The target was phosphoglycerate mutase from a Planctomycetaceae bacterium, possibly a single domain of the protein. Its binding site was made mostly of loops, with a smaller contribution from helices, and the binder was a three-helix minibinder of 69 residues.

Target sequence: MPIIALVRPGCTDFDVENRIQGNLDLPLNDAGRAQVAATIDQLAEWPLEAVFTSPVNPARSTAEAIADTLQLPLQVQVELQNIDHGLWQGLSLEEIKRKSPKILKQWQESPELVRPPEGETIQEALARALSVLKKPMKREVSFAIVTSDPLTTLLGCAITSDRPEFENVTGCRGQDQLIAIYSTNGRIPATDPDHPWRTQAATGSLVSVSSENGSTPGG

Starting binder: SAEEERNRNSEIVAERLEDLKELAEELGGFFGIVEELSKRLAALVEAGATRNQLLFEAYYVSKRIEEAQ

Computed backbone of the complex, before any changes:
């Protein structure tokens, strides 16, 4: 049964400082490099055939380390860049609350209604990211996608056709897990015209999640 | 166009400089650092830095102001 591994990149200093990374190009920090090593150890247990990633760091360098160590083909796809949070990028959550509290609150509560200043909507980001999944899912390939939150969360929810919870709408790491494994059910994800932040039907199910220190069964 | 992008980037820098001045006042008025680093941001705009490069540099400047505390 083919799988999709959604992989969060290693930590950056923005993760530590609770700052909006968006599609900024940021290097892994020391903790991030250790996380990548743990990620590779966990991914080695799965029959992956390819790795897809963003052109920018930390996703790019995380994916390069995975592909090089596991001897997998790597494809860089601009469509996998994290959500462009526009002018919020580089700011901490507290700084955004001070400058644009009404828009931030609306983004947290109803993200489908808001575009960050000079950024993109979640609908735009989800649609472009889902375009990457179609070909390998049609080929029934098991593959990994390396990209950052919140795009990683959006993709996971799209696979299960669930509404994402955007308690941290800002693109800070929203979960502790580094890897989420989904089995696919033979469907290809398609956006729902009535709910632009999710898909029409589930195309897979969560099988496993893992963190820096190990994996647990789906949940 | 390149001219429109440069003008937009100049406006972004101006907004970030106002933010940095507010931060400096909150942290005890380290305005000399703000003035020196504003020249750096303006030079980056003149050199054709992208929006994302300017956003990262504004973050870096804010860290220097905080360190002067």
């Amino acid at each position: 049964m083919p799988i999709i591994a959604l992989v969060r990149p290693g930590c950056t200093d923005f993760d530590v400082e609770n700052r909006i990374q968006g599609n900024l190009d940021l290097p892994l920090n020391d903790a991030g490099r250790a996380q990548v090593a743990a990620t590779i150890d966990q991914l080695a247990e799965w029959p992956l055939e390819a790795v897809f990633t963003s052109p920018v760091n930390p996703a790019r360098s995380t994916a390069e380390a995975i592909a090089d160590t596991l001897q997998l083909p790597l494809q860089v796809q601009v469509e996998l860049q994290n959500i462009d949070h526009g002018l919020w990028q580089g700011l901490s959550l507290e700084e955004i609350k001070r400058k644009s509290p009404k828009i931030l609150k609306q983004w947290q509560e109803s993200p489908e209604l808001v575009r960050p200043p000079e950024g993109e909507t979640i609908q735009e980001a989800l649609a472009r990211a889902l375009s990457v999944l179609k070909k390998p899912m049609k080929r029934e390939v098991s593959f990994a996608i390396v990209t950052s939150d919140p795009l990683t969360t959006l993709l996971g929810c799209a696979i299960t056709s669930d509404r994402p919870e955007f308690e941290n709408v800002t693109g800070c790491r929203g979960q502790d897990q580094l890897i989420a494994i989904y089995s696919t059910n033979g469907r290809i994800p398609a956006t729902d015209p009535d709910h632009p932040w999710r898909t029409q039907a589930a195309t897979g199910s969560l099988v496993s999640v893992s963190s820096e220190n190990g994996s647990t069964p789906g949940g | 166009s390149a001219e429109e992008e440069r003008n937009r980037n100049s406006e972004i820098v101006a907004e970030r400089l106002e933010d940095l001045k507010e931060l400096a006042e909150e942290l005890g008025g380290f305005f000399g650092i703000v003035e020196e680093l504003s020249k750096r941001l303006a030079a980056l705009v003149e050199a054709g830095a992208t929006r994302n490069q300017l956003l990262f540099e504004a973050y870096y400047v804010s860290k220097r102001i905080e360190e002067a505390q």

On the target, the helical part of the site comprised D13, F14, E17 and K99, while the loops supplied R19, N23 through P27, D84, G86, L87, Q89 through L91, and E118. All structures, and the direction in which each substitution moved binding, came from computation and were not checked by experiment. Each trial was compared with the baseline, the best design up to that point.

Trial 1 made R51V in binder helix 3, where the arginine formed a salt bridge with target D84, lay against G86 and hydrogen-bonded to the backbone of E118. The substitution was predicted to destabilize the complex greatly and was dropped. The variant could not be placed reliably on the target. A short, uncharged valine presumably could replace neither the reach nor the polar contacts of arginine.

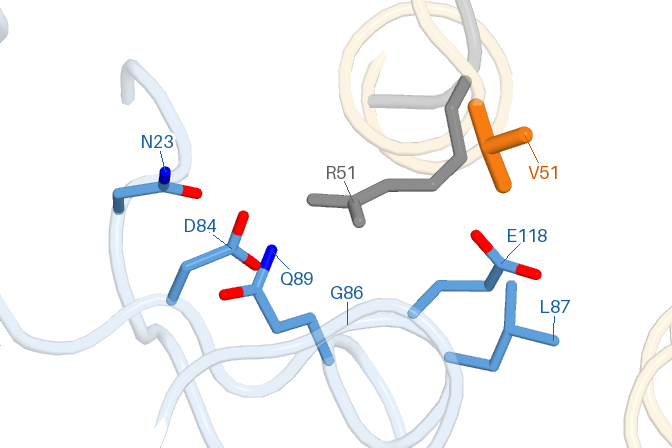
R51V near target D84, G86 and E118, with the old side chain in gray, the new one in orange and target residues in blue. Only one of the repeated predictions is pictured each time, with dashes for its possible hydrogen bonds; some don't hold up in repeat predictions, and the text doesn't count them.

Trial 2, R51N, exchanged the same partner of target D84 for a small polar residue. A large destabilization was predicted, and the baseline stayed unchanged. Again no trustworthy binding arrangement emerged, which suggested that hydrogen-bonding groups were insufficient without arginine's length and charge.

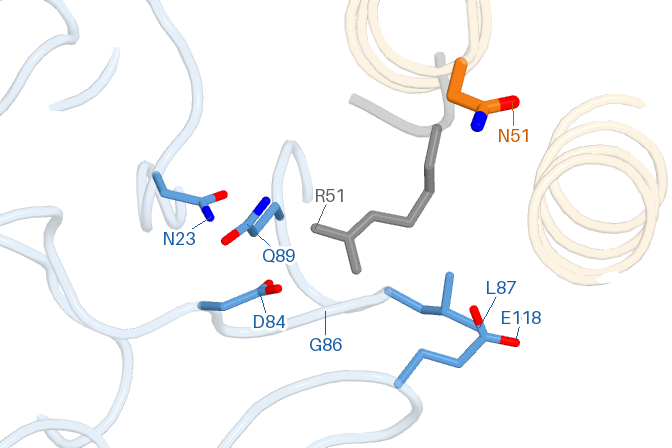
R51N laid onto the earlier design's pose, near target D84, G86 and E118.

Trial 3 introduced F56L in helix 3, where the phenylalanine rested against target L26. This was predicted to stabilize the complex, and the variant became the baseline. Leucine kept the contact with L26, so a smaller aliphatic side chain may have fitted this hydrophobic spot more comfortably than a rigid ring.

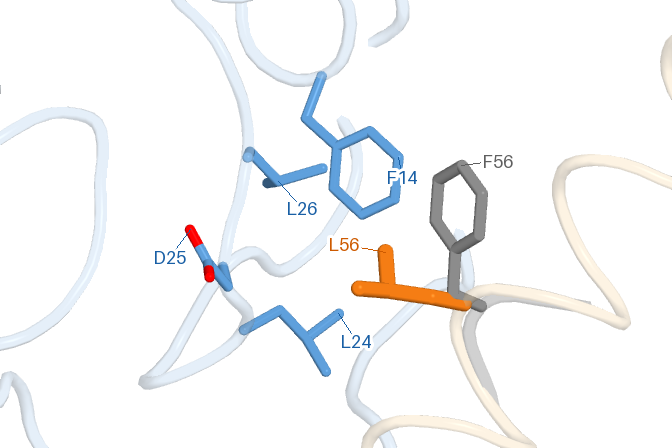
F56L beside target F14, L24, D25 and L26.

Trial 4 tested N7A at a helix 1 position with no persistent target contact. Predicted stability was essentially unchanged, and N7 was retained. Alanine did not engage the target either, consistent with a position that contributed little to the interface.

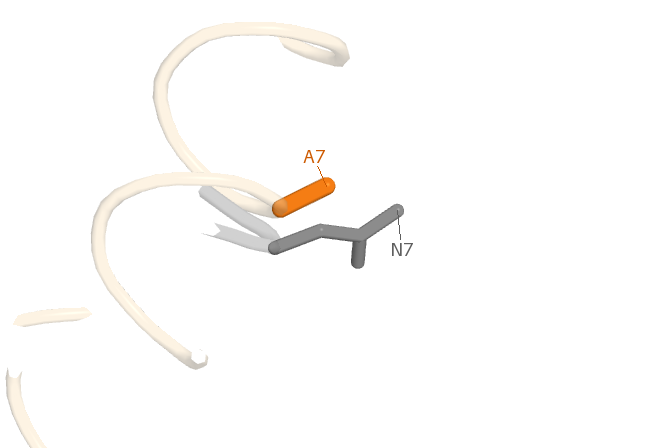
N7A, with no target residue close enough to be drawn.

Trial 5, F30G, removed a phenylalanine side chain that sat in a binder loop, away from the target. The prediction was a more stable complex, so F30G joined F56L in the baseline. Glycine also stayed clear of the target, and the contacts did not explain the gain. One possibility was that its backbone freedom eased the turn leading into helix 2.

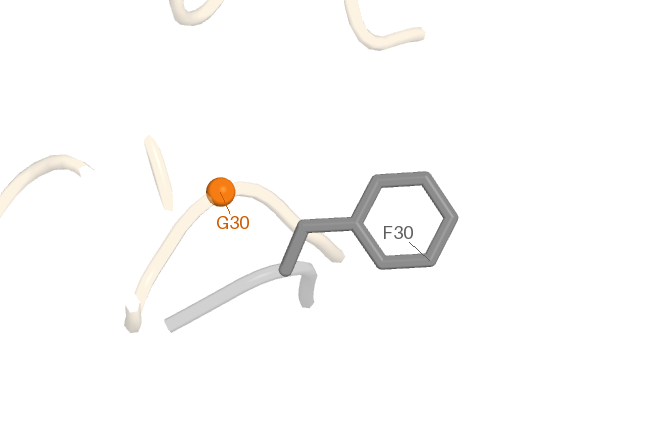
F30G, with no target residue within drawing range.

Trial 6 made R16K in helix 1. In the baseline, this arginine hydrogen-bonded to the backbone of target L87 and Q89 and leaned on L91. The substitution was predicted to be about neutral and was not kept. Lysine only grazed L87 and L91, suggesting that those hydrogen bonds were dispensable, at least while a long, positive side chain remained.

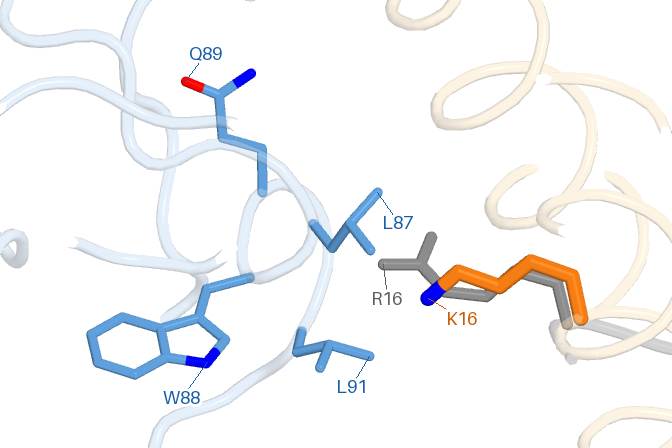
R16K beside target L87, W88, Q89 and L91.

In trial 7, F31W enlarged an aromatic residue of helix 2 that had no regular partner on the target. The modelled complex was neither stabilized nor destabilized, leaving the baseline as it was. Tryptophan found no partner either, probably because it lay too far from the site.

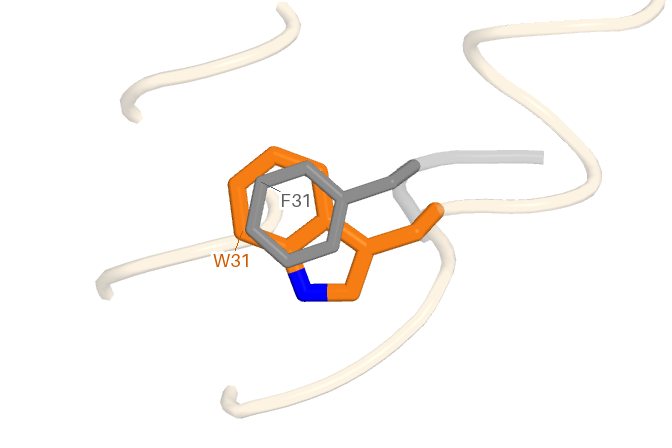
F31W, with no target residue near enough to appear.

Trial 8 placed S62D in helix 3, where the serine made no lasting contact with the target. It was predicted to destabilize the complex and was discarded. The new aspartate lay close to target E95, making repulsion between negative charges the likely cause. A position without contacts could apparently still feel the target's charge.

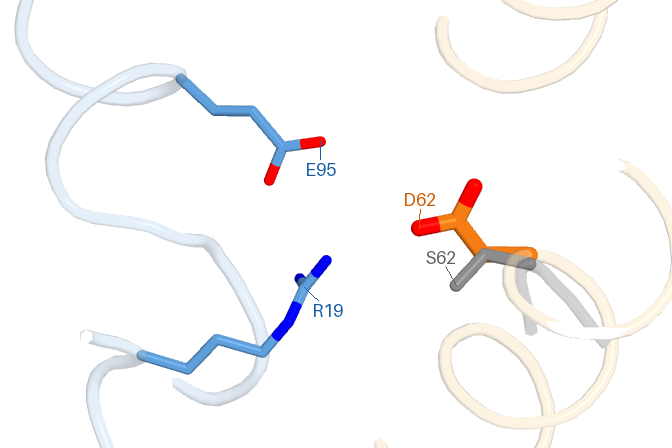
S62D near target R19 and E95.

Trial 9, D19E, lengthened the helix 1 residue that formed a salt bridge with target K99. Little change in stability was predicted, and D19 stayed. Glutamate preserved the bridge and also packed against K99, while binder R8 settled against target E118. The charge pairing was already in place, and the extra packing seemed to add little.

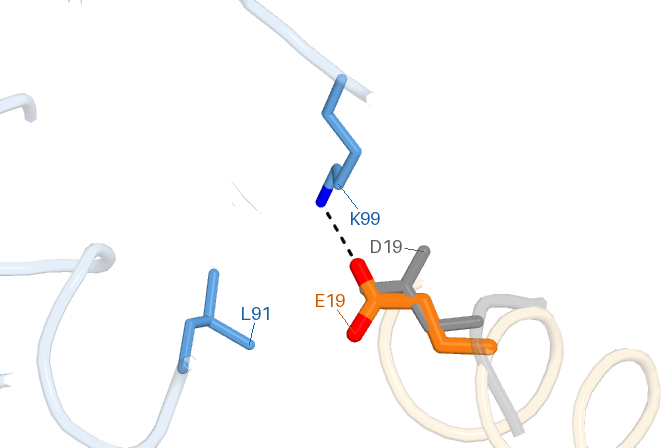
D19E beside target L91 and K99.

Trial 10 tested R51Y, replacing the arginine that bridged to target D84, touched G86 and L87, and bonded to the E118 backbone. The complex was predicted to be strongly destabilized, so the baseline held. Tyrosine hydrogen-bonded to D84, but binder L56 lost target L26, and binder E11 came near the like-charged target E118. New links from binder E15 to target K99 and from binder N52 to the target N23 backbone did not compensate. Taken with valine and asparagine, this suggested that position 51 needed a positive charge on a long side chain.

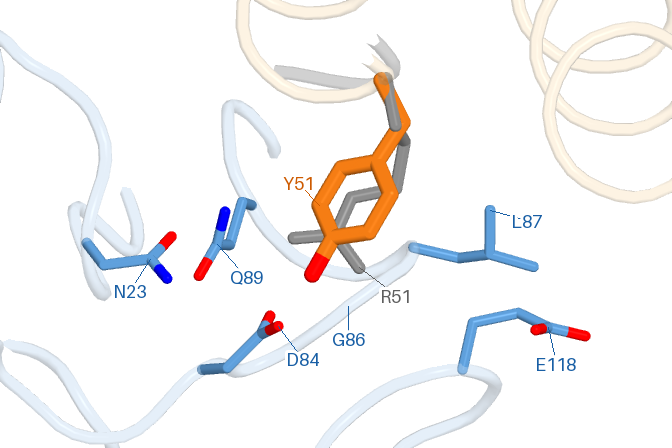
R51Y among target D84, G86, L87 and E118.

Trial 11 made E66D near the end of helix 3, where the glutamate had no sustained target contact. Destabilization was predicted, and the substitution was set aside. Aspartate likewise had no partner, so the contacts offered no explanation, though its lower helix propensity may have played a part.

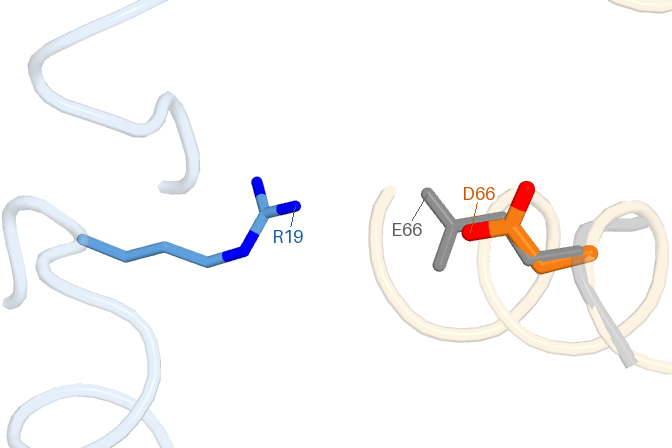
E66D near target R19.

In trial 12, L37A trimmed a helix 2 leucine that lay outside the interface. It was predicted to stabilize the complex and was carried forward, making the baseline F30G+L37A+F56L. Alanine did not reach the target either. Any benefit was presumably indirect, perhaps through the way the binder's helices packed together.

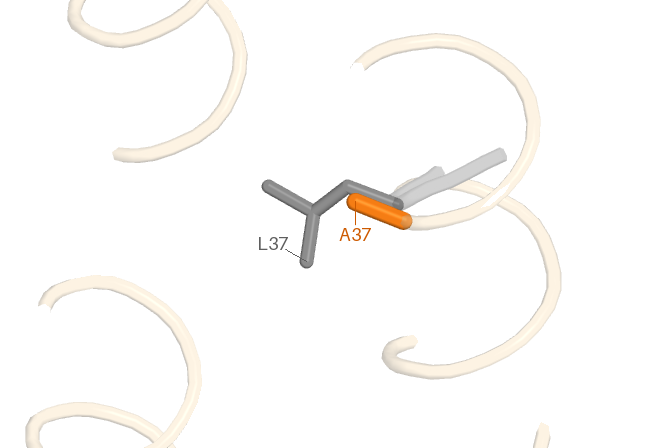
L37A, with no target residue close enough to be shown.

Trial 13, D19Y, put an aromatic ring in place of the aspartate paired with target K99. Computed stability stayed about level, and the substitution was not adopted. Tyrosine lay against target L91 and K99, binder E22 took over the salt bridge to K99, and binder L55 met target Q89. These contacts may have offset the loss of the original charge pair.

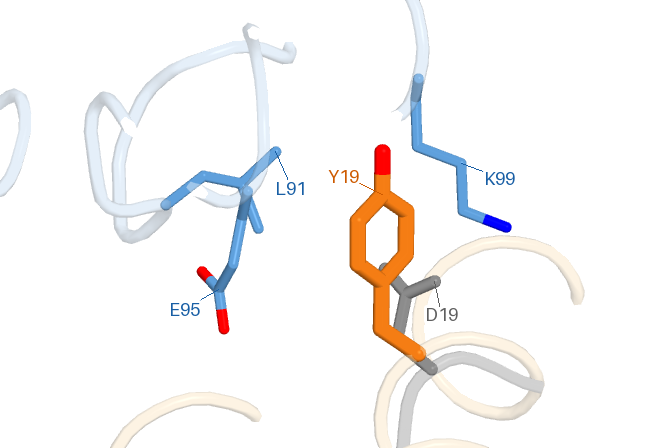
D19Y beside target L91, E95 and K99.

Trial 14 introduced I12V in helix 1, where the isoleucine pressed against target L87. No appreciable shift in stability was predicted, and I12 remained. Valine still reached L87, so the smaller hydrophobic residue appeared sufficient. Elsewhere, binder R8 lost its salt bridge with target E118, while binder E15 paired with target K99 and binder L55 touched target Q89.

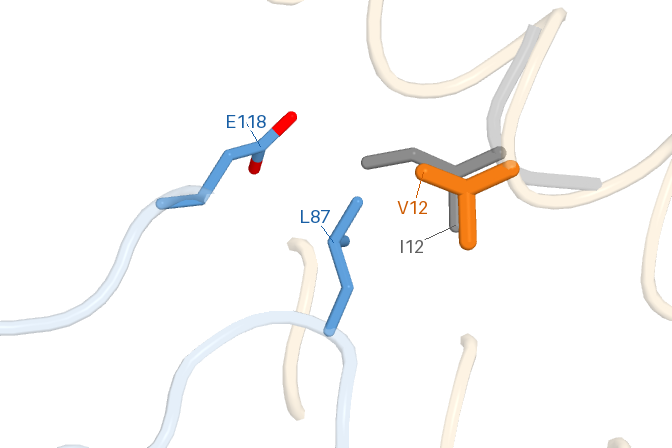
I12V near target L87 and E118.

Trial 15 tested A2E at the start of helix 1, where the alanine did not engage the target. The predicted effect on the complex was negligible, and the baseline was kept. Glutamate also made no lasting contact, its charge probably too remote to matter.

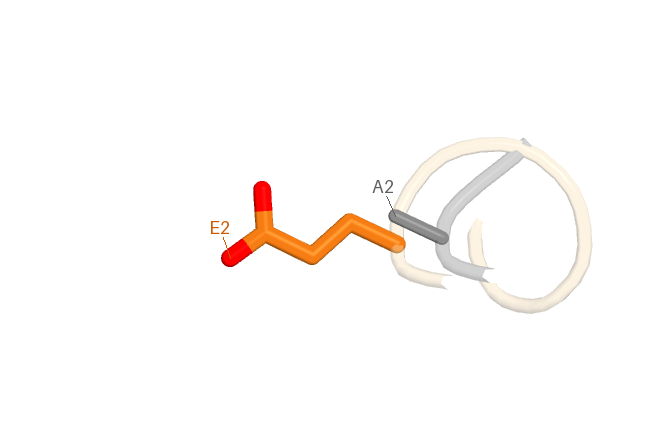
A2E, with no target residue in drawing range.

Trial 16 made N52Y in helix 3, where the asparagine hydrogen-bonded to target N23 and Q89 and sat against L24. This was predicted to destabilize the complex severely and was rejected. Tyrosine contacted target N23, L24 and D84 and hydrogen-bonded to D84, but the original hydrogen bonds were gone. Binder R51 gained a salt bridge with target E118 while leaving G86, and binder L56 lost a contact it had by then with target L24. The ring was probably too bulky for a polar niche that suited a compact amide.

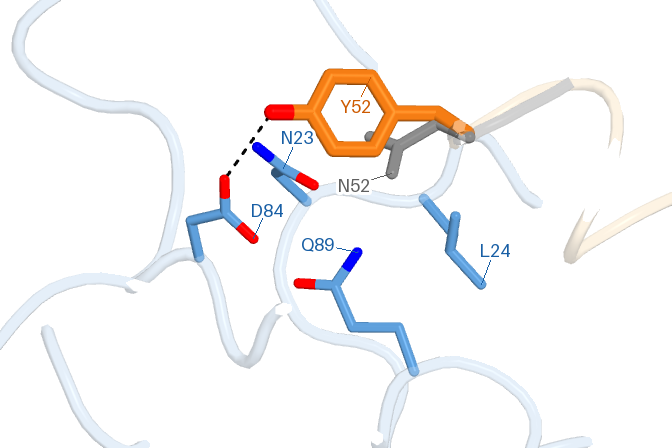
N52Y among target N23, L24, D84 and Q89.

Trial 17, K63V, replaced the helix 3 lysine that formed a salt bridge with target E17. The complex was predicted to be about as stable as before, and K63 was retained. Valine had no steady partner, although binder L55 came against target Q89. The bridge may have been worth little, as is common for charge pairs exposed to water.

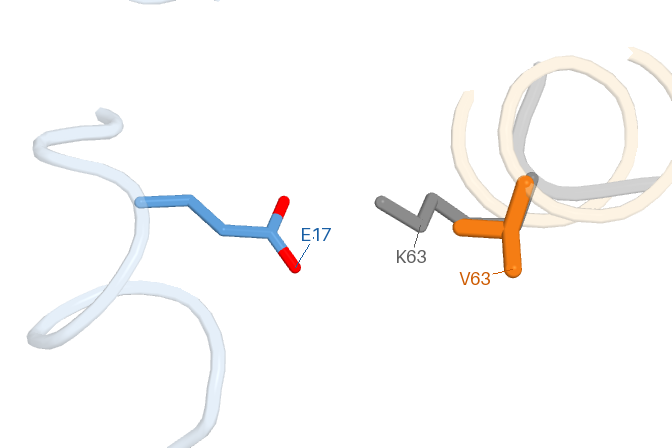
K63V near target E17.

The best design of the series was F30G+L37A+F56L, whose complex was predicted to be far more stable than that of the starting binder.

Final binder: SAEEERNRNSEIVAERLEDLKELAEELGGGFGIVEEASKRLAALVEAGATRNQLLLEAYYVSKRIEEAQ

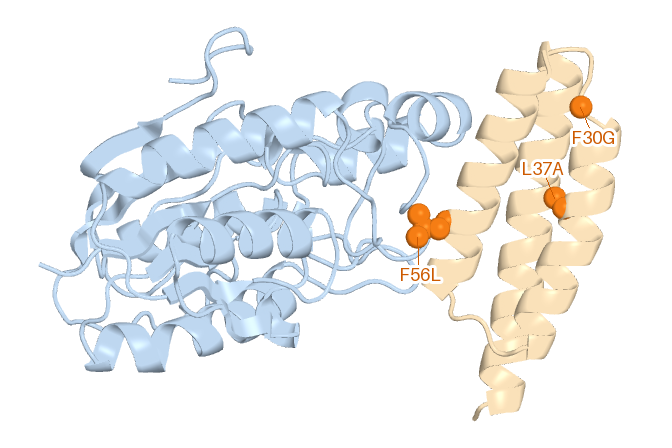
The whole final complex, with the target in pale blue, the binder in pale orange and the side chains that differ from the start as orange spheres.

For this target, the predictions favored an interface centered on binder helix 3. Position 51 called for arginine, reaching target D84 and the E118 backbone, and position 52 for a compact amide bonding to target N23 and Q89, although tyrosine was the only alternative tried there. At position 56, leucine was preferred to phenylalanine against target L24 and L26. Binder Y59 lay on target F14, E17 and R19 and hydrogen-bonded to E17, but it was never varied.

The predictions were more tolerant elsewhere on the binder, accepting isoleucine or valine at 12, arginine or lysine at 16, either acid or tyrosine at 19, and lysine or valine at 63. Away from the interface, they favored glycine at 30 and alanine at 37. They argued against neutral replacements for R51, a bulky ring at 52, a negative charge at 62 near target E95, and shortening binder E66 to aspartate.